A tryptophan on a strand of the target, a DUF4157 domain-containing protein from the Terrabacteria group, marks this site, which also takes in several loops and a helix bearing two tyrosines. The binder is a nanobody, with both chains numbered sequentially. Every structure and binding effect here is computed, not measured.

Target sequence: MQLRHVEKIAEDAGIGLKGIKIEIVRDAELIGKDLYGWADPKGNRILLYPDAFSSKENLVKTLGHERIHIYQTKTFGKPLAYEMLIEFEKGAYGSEDAWWEYFKRKGR

Starting nanobody: QLQLVESGGGLVQAGGSMRLSCAASGTILIVIMGWHRQAPGKQRELVAKIDYGREKYDDSVKGRFTISRDNTKNTVYLQMNSLKVEDTAVYYCAAHDLDSDYSYYWGQGTQVTVSS

The two are predicted to dock like this:
Amino acid sequence: MQLRHVEKIAEDAGIGLKGIKIEIVRDAELIGKDLYGWADPKGNRILLYPDAFSSKENLVKTLGHERIHIYQTKTFGKPLAYEMLIEFEKGAYGSEDAWWEYFKRKGR
Amino acid sequence: QLQLVESGGGLVQAGGSMRLSCAASGTILIVIMGWHRQAPGKQRELVAKIDYGREKYDDSVKGRFTISRDNTKNTVYLQMNSLKVEDTAVYYCAAHDLDSDYSYYWGQGTQVTVSS
């Protein structure tokens, strides 16, 4: 999958990537490991692992999930305790269906 | 640097139970913890993983295995019930901390052997 295609999918899902670098991790050893994505708040980047590309749904949900982590960290700081980390993960997971529903209505 | 120490493996008869533990050293917050396994001649595959939003299981272990974690000890557990010969493998603990870029940290592995 090319970077331009990922950016188009994010746009169709309403996921804003301005100032955020997308890095596609092309490591065949990670296929089937159920790793999807990772947010790097310091570098303003999102890493996409191979399994994120197993479906458009997984790609959209991963992009949205990690985008929320960028927002959370920039707004509230990096979690320093499990209680804050738990709230961040609840927020990111709680967003996934909304990103996907929007994509389905607009970006099919 | 994160260090993962597995324990609990060994020999068990089919139909039996076994509990694996994996303790992570350090004060780093760990986002994802999980278990993978590798049978002879096969690729390493996910068995179960847990983060703060959900648990996920490979279809072959659903209903038989339960993953859990204790954040006060930075420890993940895998309770394996109704064990089958095909569960025989080296089981690897994996962890992905908050600051990692590309990969899980991996334990050295623990052998689980299920005899008929």
């Amino acid at each position: 999958m090319q970077l331009r295609h990922v950016e188009k999918i994010a746009e169709d899902a309403g996921i804003g990537l301005k100032g955020i670098k997308i890095e596609i991790v092309r490591d065949a050893e990670l296929i089937g490991k159920d790793l999807y994505g990772w947010a790097d708040p310091k570098g303003n980047r999102i890493l996409l692992y191979p399994d994120a590309f197993s479906s458009k749904e997984n790609l959209v949900k991963t992009l949205g999930h990690e985008r929320i982590h960028i927002y959370q960290t920039k707004t509230f700081g990096k979690p320093l305790a499990y209680e804050m980390l738990i709230e961040f993960e609840k927020g990111a997971y709680g967003s996934e269906d909304a990103w996907w529903e929007y994509f389905k209505r607009k970006g099919r | 640097q994160l260090q993962l120490v597995e324990s609990g493996g060994g020999l068990v008869q089919a139909g039996g139970s076994m509990r694996l533990s994996c303790a992570a050293s350090g004060t780093i917050l760990i986002v994802i913890m999980g278990w993978h396994r590798q049978a002879p001649g096969k690729q390493r595959e996910l068995v179960a993983k847990i983060d703060y939003g959900r648990e996920k299981y490979d279809d072959s272990v659903k209903g038989r295995f339960t993953i859990s974690r204790d954040n006060t000890k930075n420890t993940v557990y895998l309770q394996m019930n109704s064990l089958k010969v095909e569960d025989t493998a080296v089981y690897y603990c994996a962890a992905h901390d908050l600051d990692s870029d590309y990969s899980y940290y991996w334990g050295q592995g623990t052998q689980v052997t299920v005899s008929s």

Each design is built on the incumbent, the best so far. The first changes Asp101 to Ser in CDR3, and binding is expected to increase greatly. The aspartate forms a salt bridge with target Arg45 but sits near the like charge of Asp40. Serine gives up the bridge, keeps the backbone hydrogen bond to target Tyr49 and rests against Trp38. Relief of repulsion is a plausible reason, though neighbouring contacts also shift. Ser101 is carried forward.

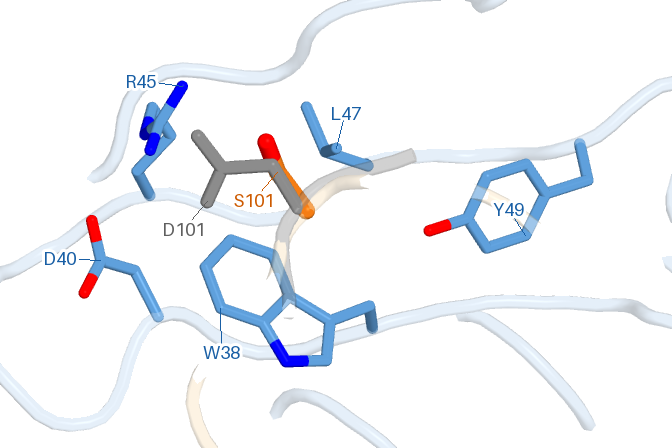
Asp101 to Ser near target Trp38, Asp40, Arg45 and Tyr49, with the old side chain gray, the new one orange and target residues blue. Dashes in these pictures mark polar contacts in a single prediction; the text goes by what most predictions agree on, which may be fewer bonds.

Leu98 to Ile, also in CDR3, is expected to leave the complex about as stable as before. Both isomers lie against target Lys78 and Pro79 and make a backbone hydrogen bond to Trp38. The incumbent stays.

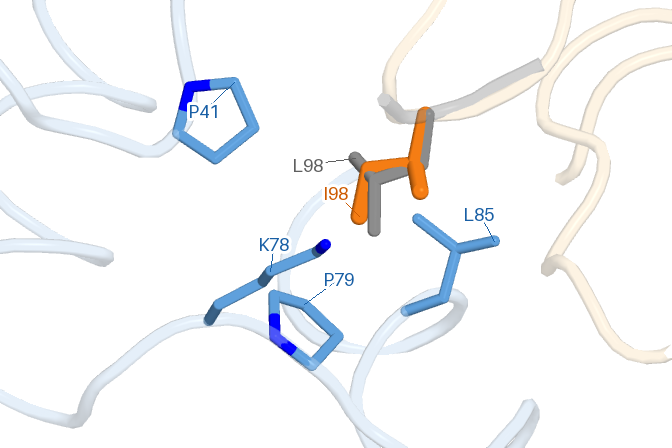
Leu98 to Ile beside target Lys78 and Pro79.

With Lys56 to Arg in CDR2, predicted affinity is essentially unchanged. Either side chain forms a salt bridge with target Asp34, so the two positive groups seem interchangeable here. Lysine is retained.

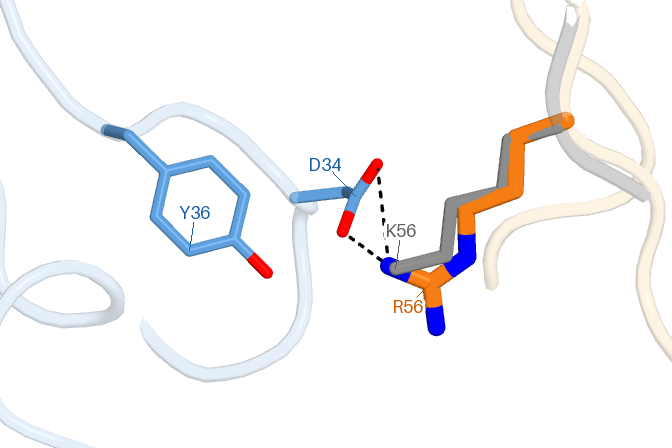
Lys56 to Arg with target Asp34 and Tyr36.

Once Leu29 to Ile and Tyr102 to Leu are made together, binding is expected to decrease. In CDR1, Leu29 spans target Pro79, Leu80, Ala81, Tyr82 and Leu85, whereas isoleucine, branching nearer the backbone, reaches only the leucines. Binder position 102 just grazes target Tyr49 either way. The lost packing is the likelier cause, although neither substitution is isolated, and both are dropped.

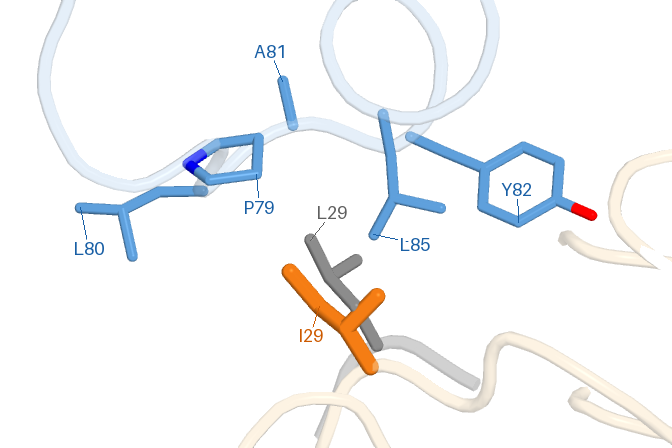
Leu29 to Ile among target Pro79, Leu80, Ala81, Tyr82 and Leu85.

Tyr104 to Leu in CDR3 is expected to weaken the complex. The tyrosine lies against target Lys33 and Leu35 and hydrogen-bonds to the backbone of Lys33 and Asp34. Leucine, shorter and without a hydroxyl, keeps only the packing with Lys33, which probably explains the loss. Tyrosine stays.

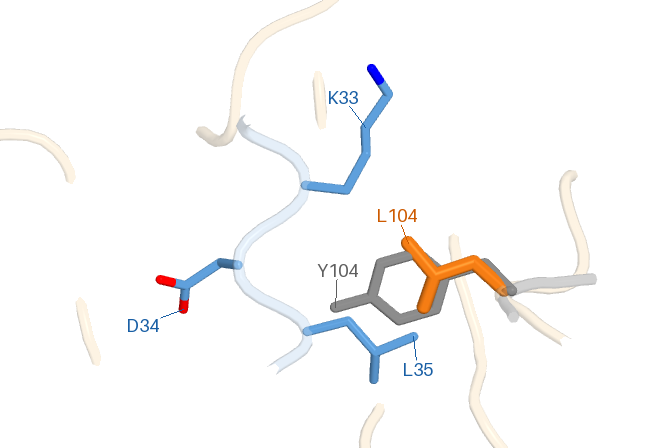
Tyr104 to Leu at target Lys33, Asp34 and Leu35.

With Ser103 to Gly in the sequence, predicted affinity is higher. The serine rests on target Leu30, while glycine only brushes Leu30 and Leu35, and binder His96 loses a hydrogen bond to target Tyr49. These contacts do not explain the gain; perhaps glycine lets CDR3 turn more easily. This becomes the incumbent.

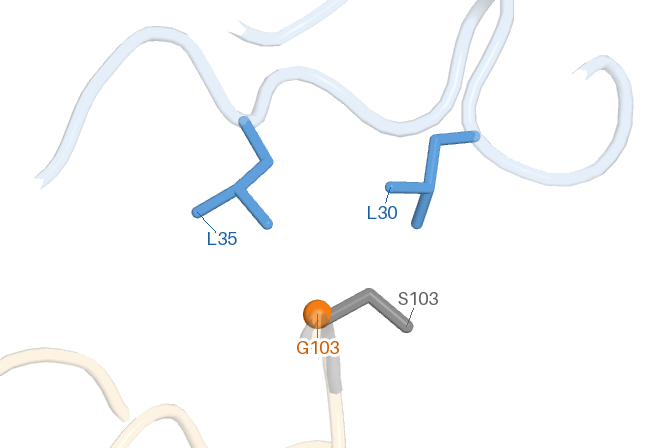
Ser103 to Gly near target Leu30 and Leu35.

When Tyr52 to Thr is paired with Leu98 to Ile, binding is expected to increase. In CDR2, threonine keeps the tyrosine's contacts with target Leu85, Ile86 and Glu89 but loses Tyr82, while binder Ile98 reproduces the contacts of leucine. Ile98 alone was neutral in an earlier background, which hints at position 52 or the combination without settling it. Both are carried forward.

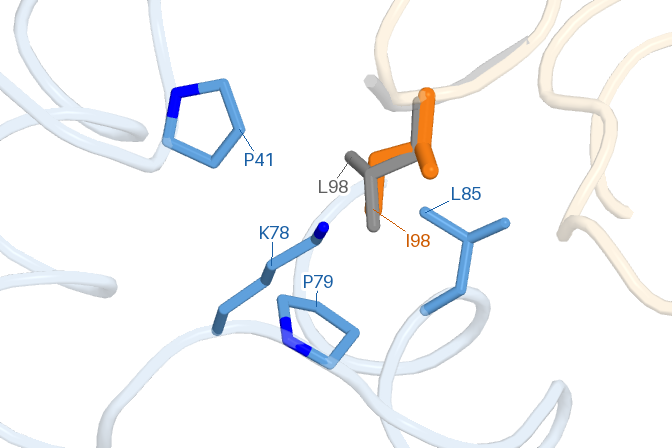
Leu98 to Ile with target Pro41, Lys78, Pro79 and Leu85.

Asp51 to Leu together with Asp99 to Val is expected to weaken the complex severely. In the incumbent, CDR2's Asp51 hydrogen-bonds to target Tyr93, despite the nearby negative charge of Glu89, and CDR3's Asp99 forms a salt bridge with target Lys78. Hydrocarbon side chains can make neither bond, but the variant cannot be placed reliably, so its contacts are unknown. The pair is set aside.

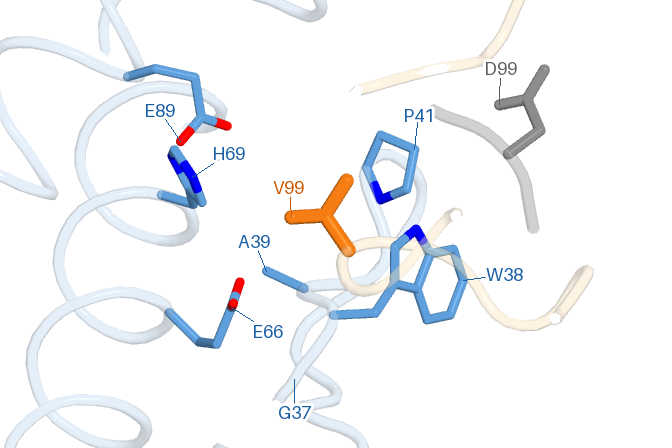
Asp99 to Val, laid onto the earlier design's pose, with target Trp38, Pro41, Glu66 and His69.

With Ile28 to Gly, Thr52 to Tyr, Gly53 to Asp and Tyr102 to Arg all in place, modelled affinity is higher. The restored Tyr52 sits further along the target helix, keeping Ile86 and Glu89 and trading Leu85 for Lys90 and Tyr93. Binder Ile28 only skimmed target Tyr82, and neither Gly28 nor Asp53 makes a lasting contact. Binder Arg102 gives up the tyrosine's contacts with target Glu23 and Val25 and merely grazes Tyr49. The reseated ring may help, but the credit belongs to the set, which becomes the incumbent.

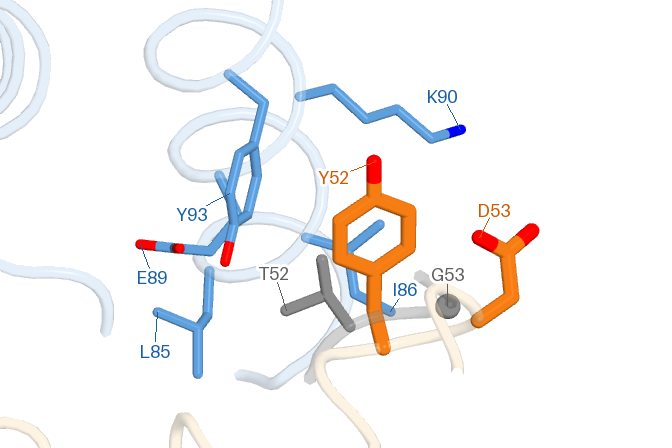
Thr52 to Tyr and Gly53 to Asp by target Ile86, Glu89, Lys90 and Tyr93.

Once Tyr104 goes to Gly, binding is expected to fall sharply. The hydrogen bond to the target's Lys33 backbone disappears, packing shrinks to a faint touch on Leu35, and the binder's framework Arg44 also lets go of Lys33. As with leucine, the inference is that this target loop favors the ring and its hydroxyl. Tyr104 is kept.

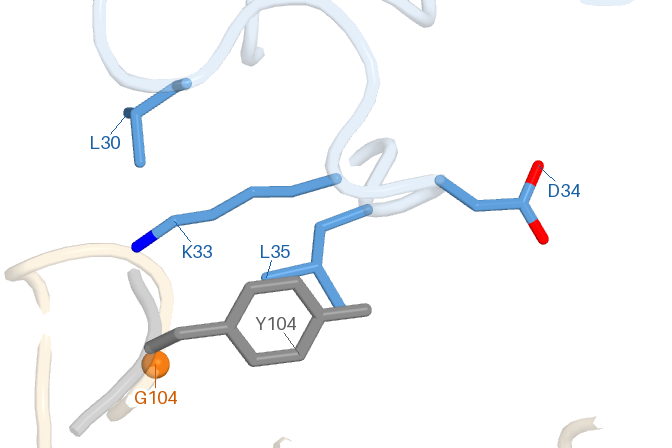
Tyr104 to Gly with target Leu30, Lys33, Asp34 and Leu35.

Ile30 to Ala in CDR1 is expected to weaken the complex greatly. Its backbone hydrogen bond to target Tyr82 survives, so the direct contact offers no explanation. The isoleucine may instead support the loop from within the nanobody. The incumbent stands.

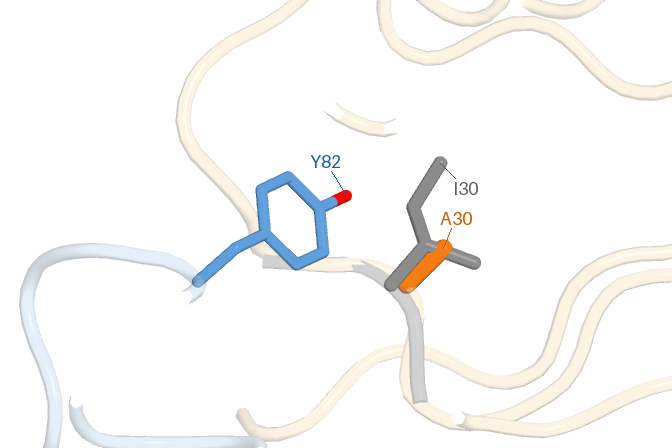
Ile30 to Ala beside target Tyr82.

With Ile32 to Val and Arg54 to Glu, predicted affinity is far lower. Binder Ile32 hardly reaches target Leu35, while CDR2's Arg54 leans on target Tyr93. The variant has no dependable pose. Reversing a charge near a helix that carries Glu89 could be costly, but the valine cannot be cleared, and neither is kept.

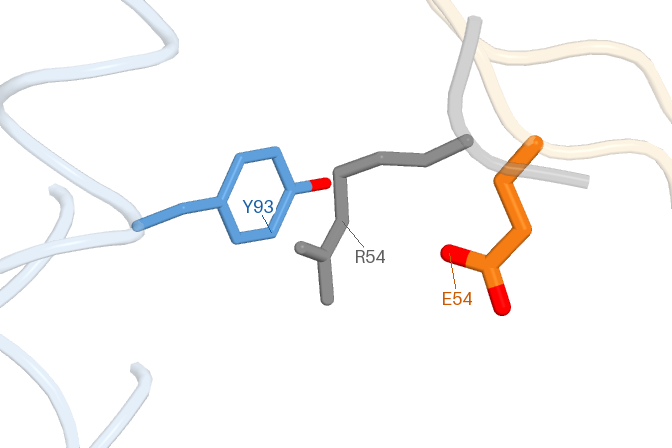
Arg54 to Glu beside target Tyr93.

For Asp97 to Ala, binding is expected to drop steeply. The aspartate makes only glancing contact with target Trp38, yet without it no trustworthy binding geometry emerges. Its role may be to hold CDR3 in shape, which the interface contacts cannot show. Asp97 remains.

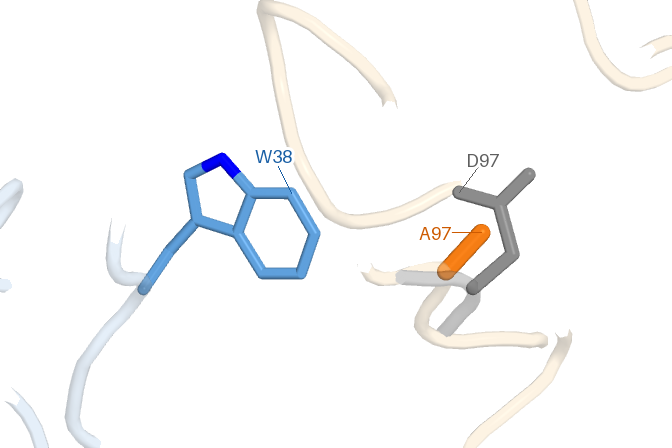
Asp97 to Ala near target Trp38.

Combining Val31 to Asn, Ile32 to Val, His96 to Arg and Ser101 to Pro is expected to leave the complex much weaker. In CDR1, Asn31 keeps target Leu85 but loses Glu89, and Val32 loses a slight touch on target Leu35. In CDR3, Arg96 trades packing on target Trp38 for a hydrogen bond to the Gly37 backbone, while Pro101 preserves serine's contacts. Binder Ile30 and Asn74 also lose their hydrogen bonds to target Tyr82, though binder Asn71 gains one. No single substitution can be blamed, and all are discarded.

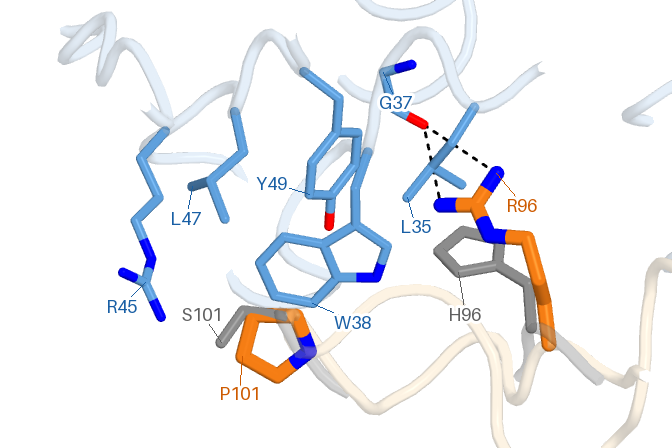
His96 to Arg and Ser101 to Pro with target Leu35, Gly37, Trp38 and Tyr49.

With Ser100 to Leu, computed affinity is much lower. Serine lightly touches target Trp38 and Tyr49, and the leucine variant cannot be positioned with confidence. There may be no room for a bulky side chain at this point of CDR3. Serine stays.

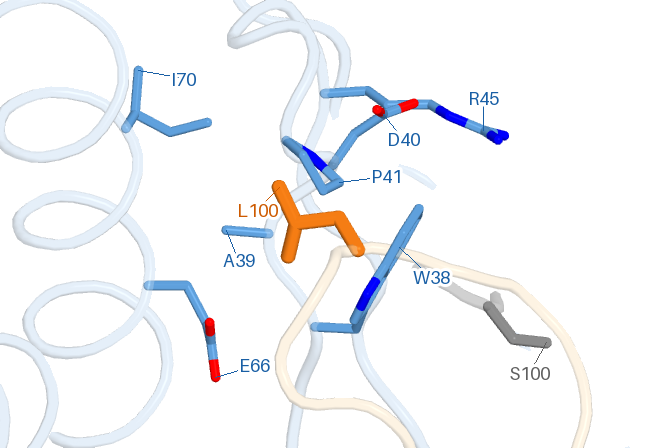
Ser100 to Leu, laid onto the earlier design's pose, with target Trp38, Asp40, Arg45 and Glu66.

Once Ser101 to Trp and Arg102 to Val are introduced, binding is expected to decrease. Tryptophan keeps serine's packing on target Trp38 and its backbone hydrogen bond to Tyr49, and valine, like arginine, scarcely meets Tyr49. The contacts do not account for the loss, and the incumbent holds.

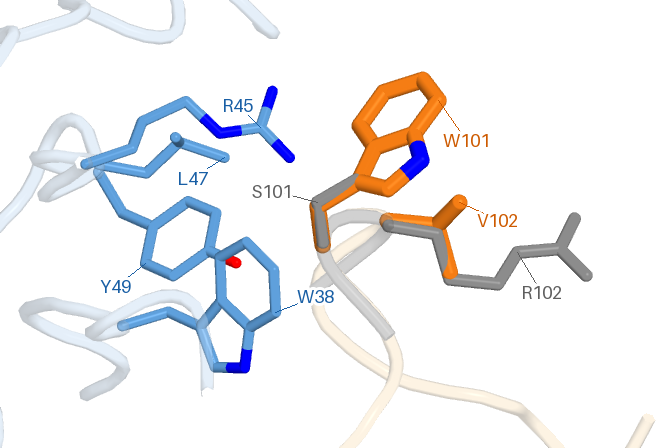
Ser101 to Trp and Arg102 to Val near target Trp38, Arg45, Leu47 and Tyr49.

Leu29 to Ala is expected to weaken the complex drastically. Leucine covers the target patch from Pro79 to Tyr82 along with Leu85, and the alanine variant has no reliable placement. A methyl group is presumably too small for this surface, in keeping with the reduced packing of isoleucine earlier. Leu29 is retained.

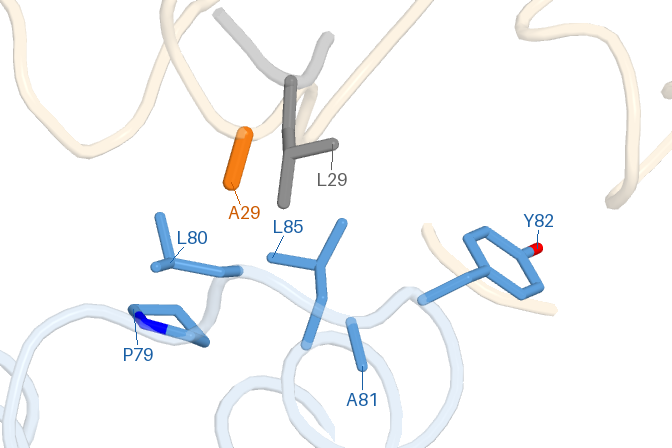
Leu29 to Ala among target Pro79, Leu80, Ala81, Tyr82 and Leu85.

The best design overall carries Ile28 to Gly, Gly53 to Asp, Leu98 to Ile, Asp101 to Ser, Tyr102 to Arg and Ser103 to Gly. It is predicted to bind far better than the start, with a confidently modelled interface.

Its sequence: QLQLVESGGGLVQAGGSMRLSCAASGTGLIVIMGWHRQAPGKQRELVAKIDYDREKYDDSVKGRFTISRDNTKNTVYLQMNSLKVEDTAVYYCAAHDIDSSRGYYWGQGTQVTVSS

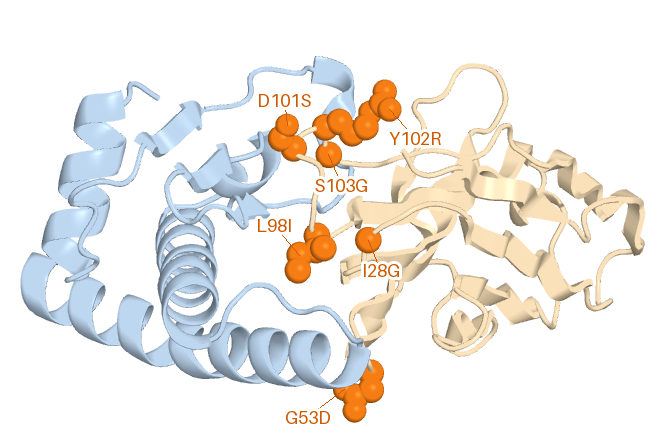
The whole final complex, with the target pale blue, the binder pale orange and side chains that differ from the start as orange spheres.

The predictions favor a binder with leucine at 29 to cover the target's Pro79 to Leu85 patch, and tyrosine at 104 to pack and hydrogen-bond along its Lys33 loop. Near target Trp38 they favor small, uncharged serines at 100 and 101, with glycine further along at 103. The best design also pairs binder Lys49 and Lys56 with target Asp34 and binder Asp99 with target Lys78, and sets its Asp51, Tyr52 and Arg54 against the target helix around Tyr93. Arginine serves about as well at 56, and either leucine or isoleucine suits 98.

They disfavor trimming binder Leu29 or Tyr104, adding bulk at 100, placing an acid at 101 beside target Asp40, and making 51 and 99 hydrophobic together. They also favor keeping binder Ile30 and Asp97, whose side chains do little at the interface but may hold the loops in shape.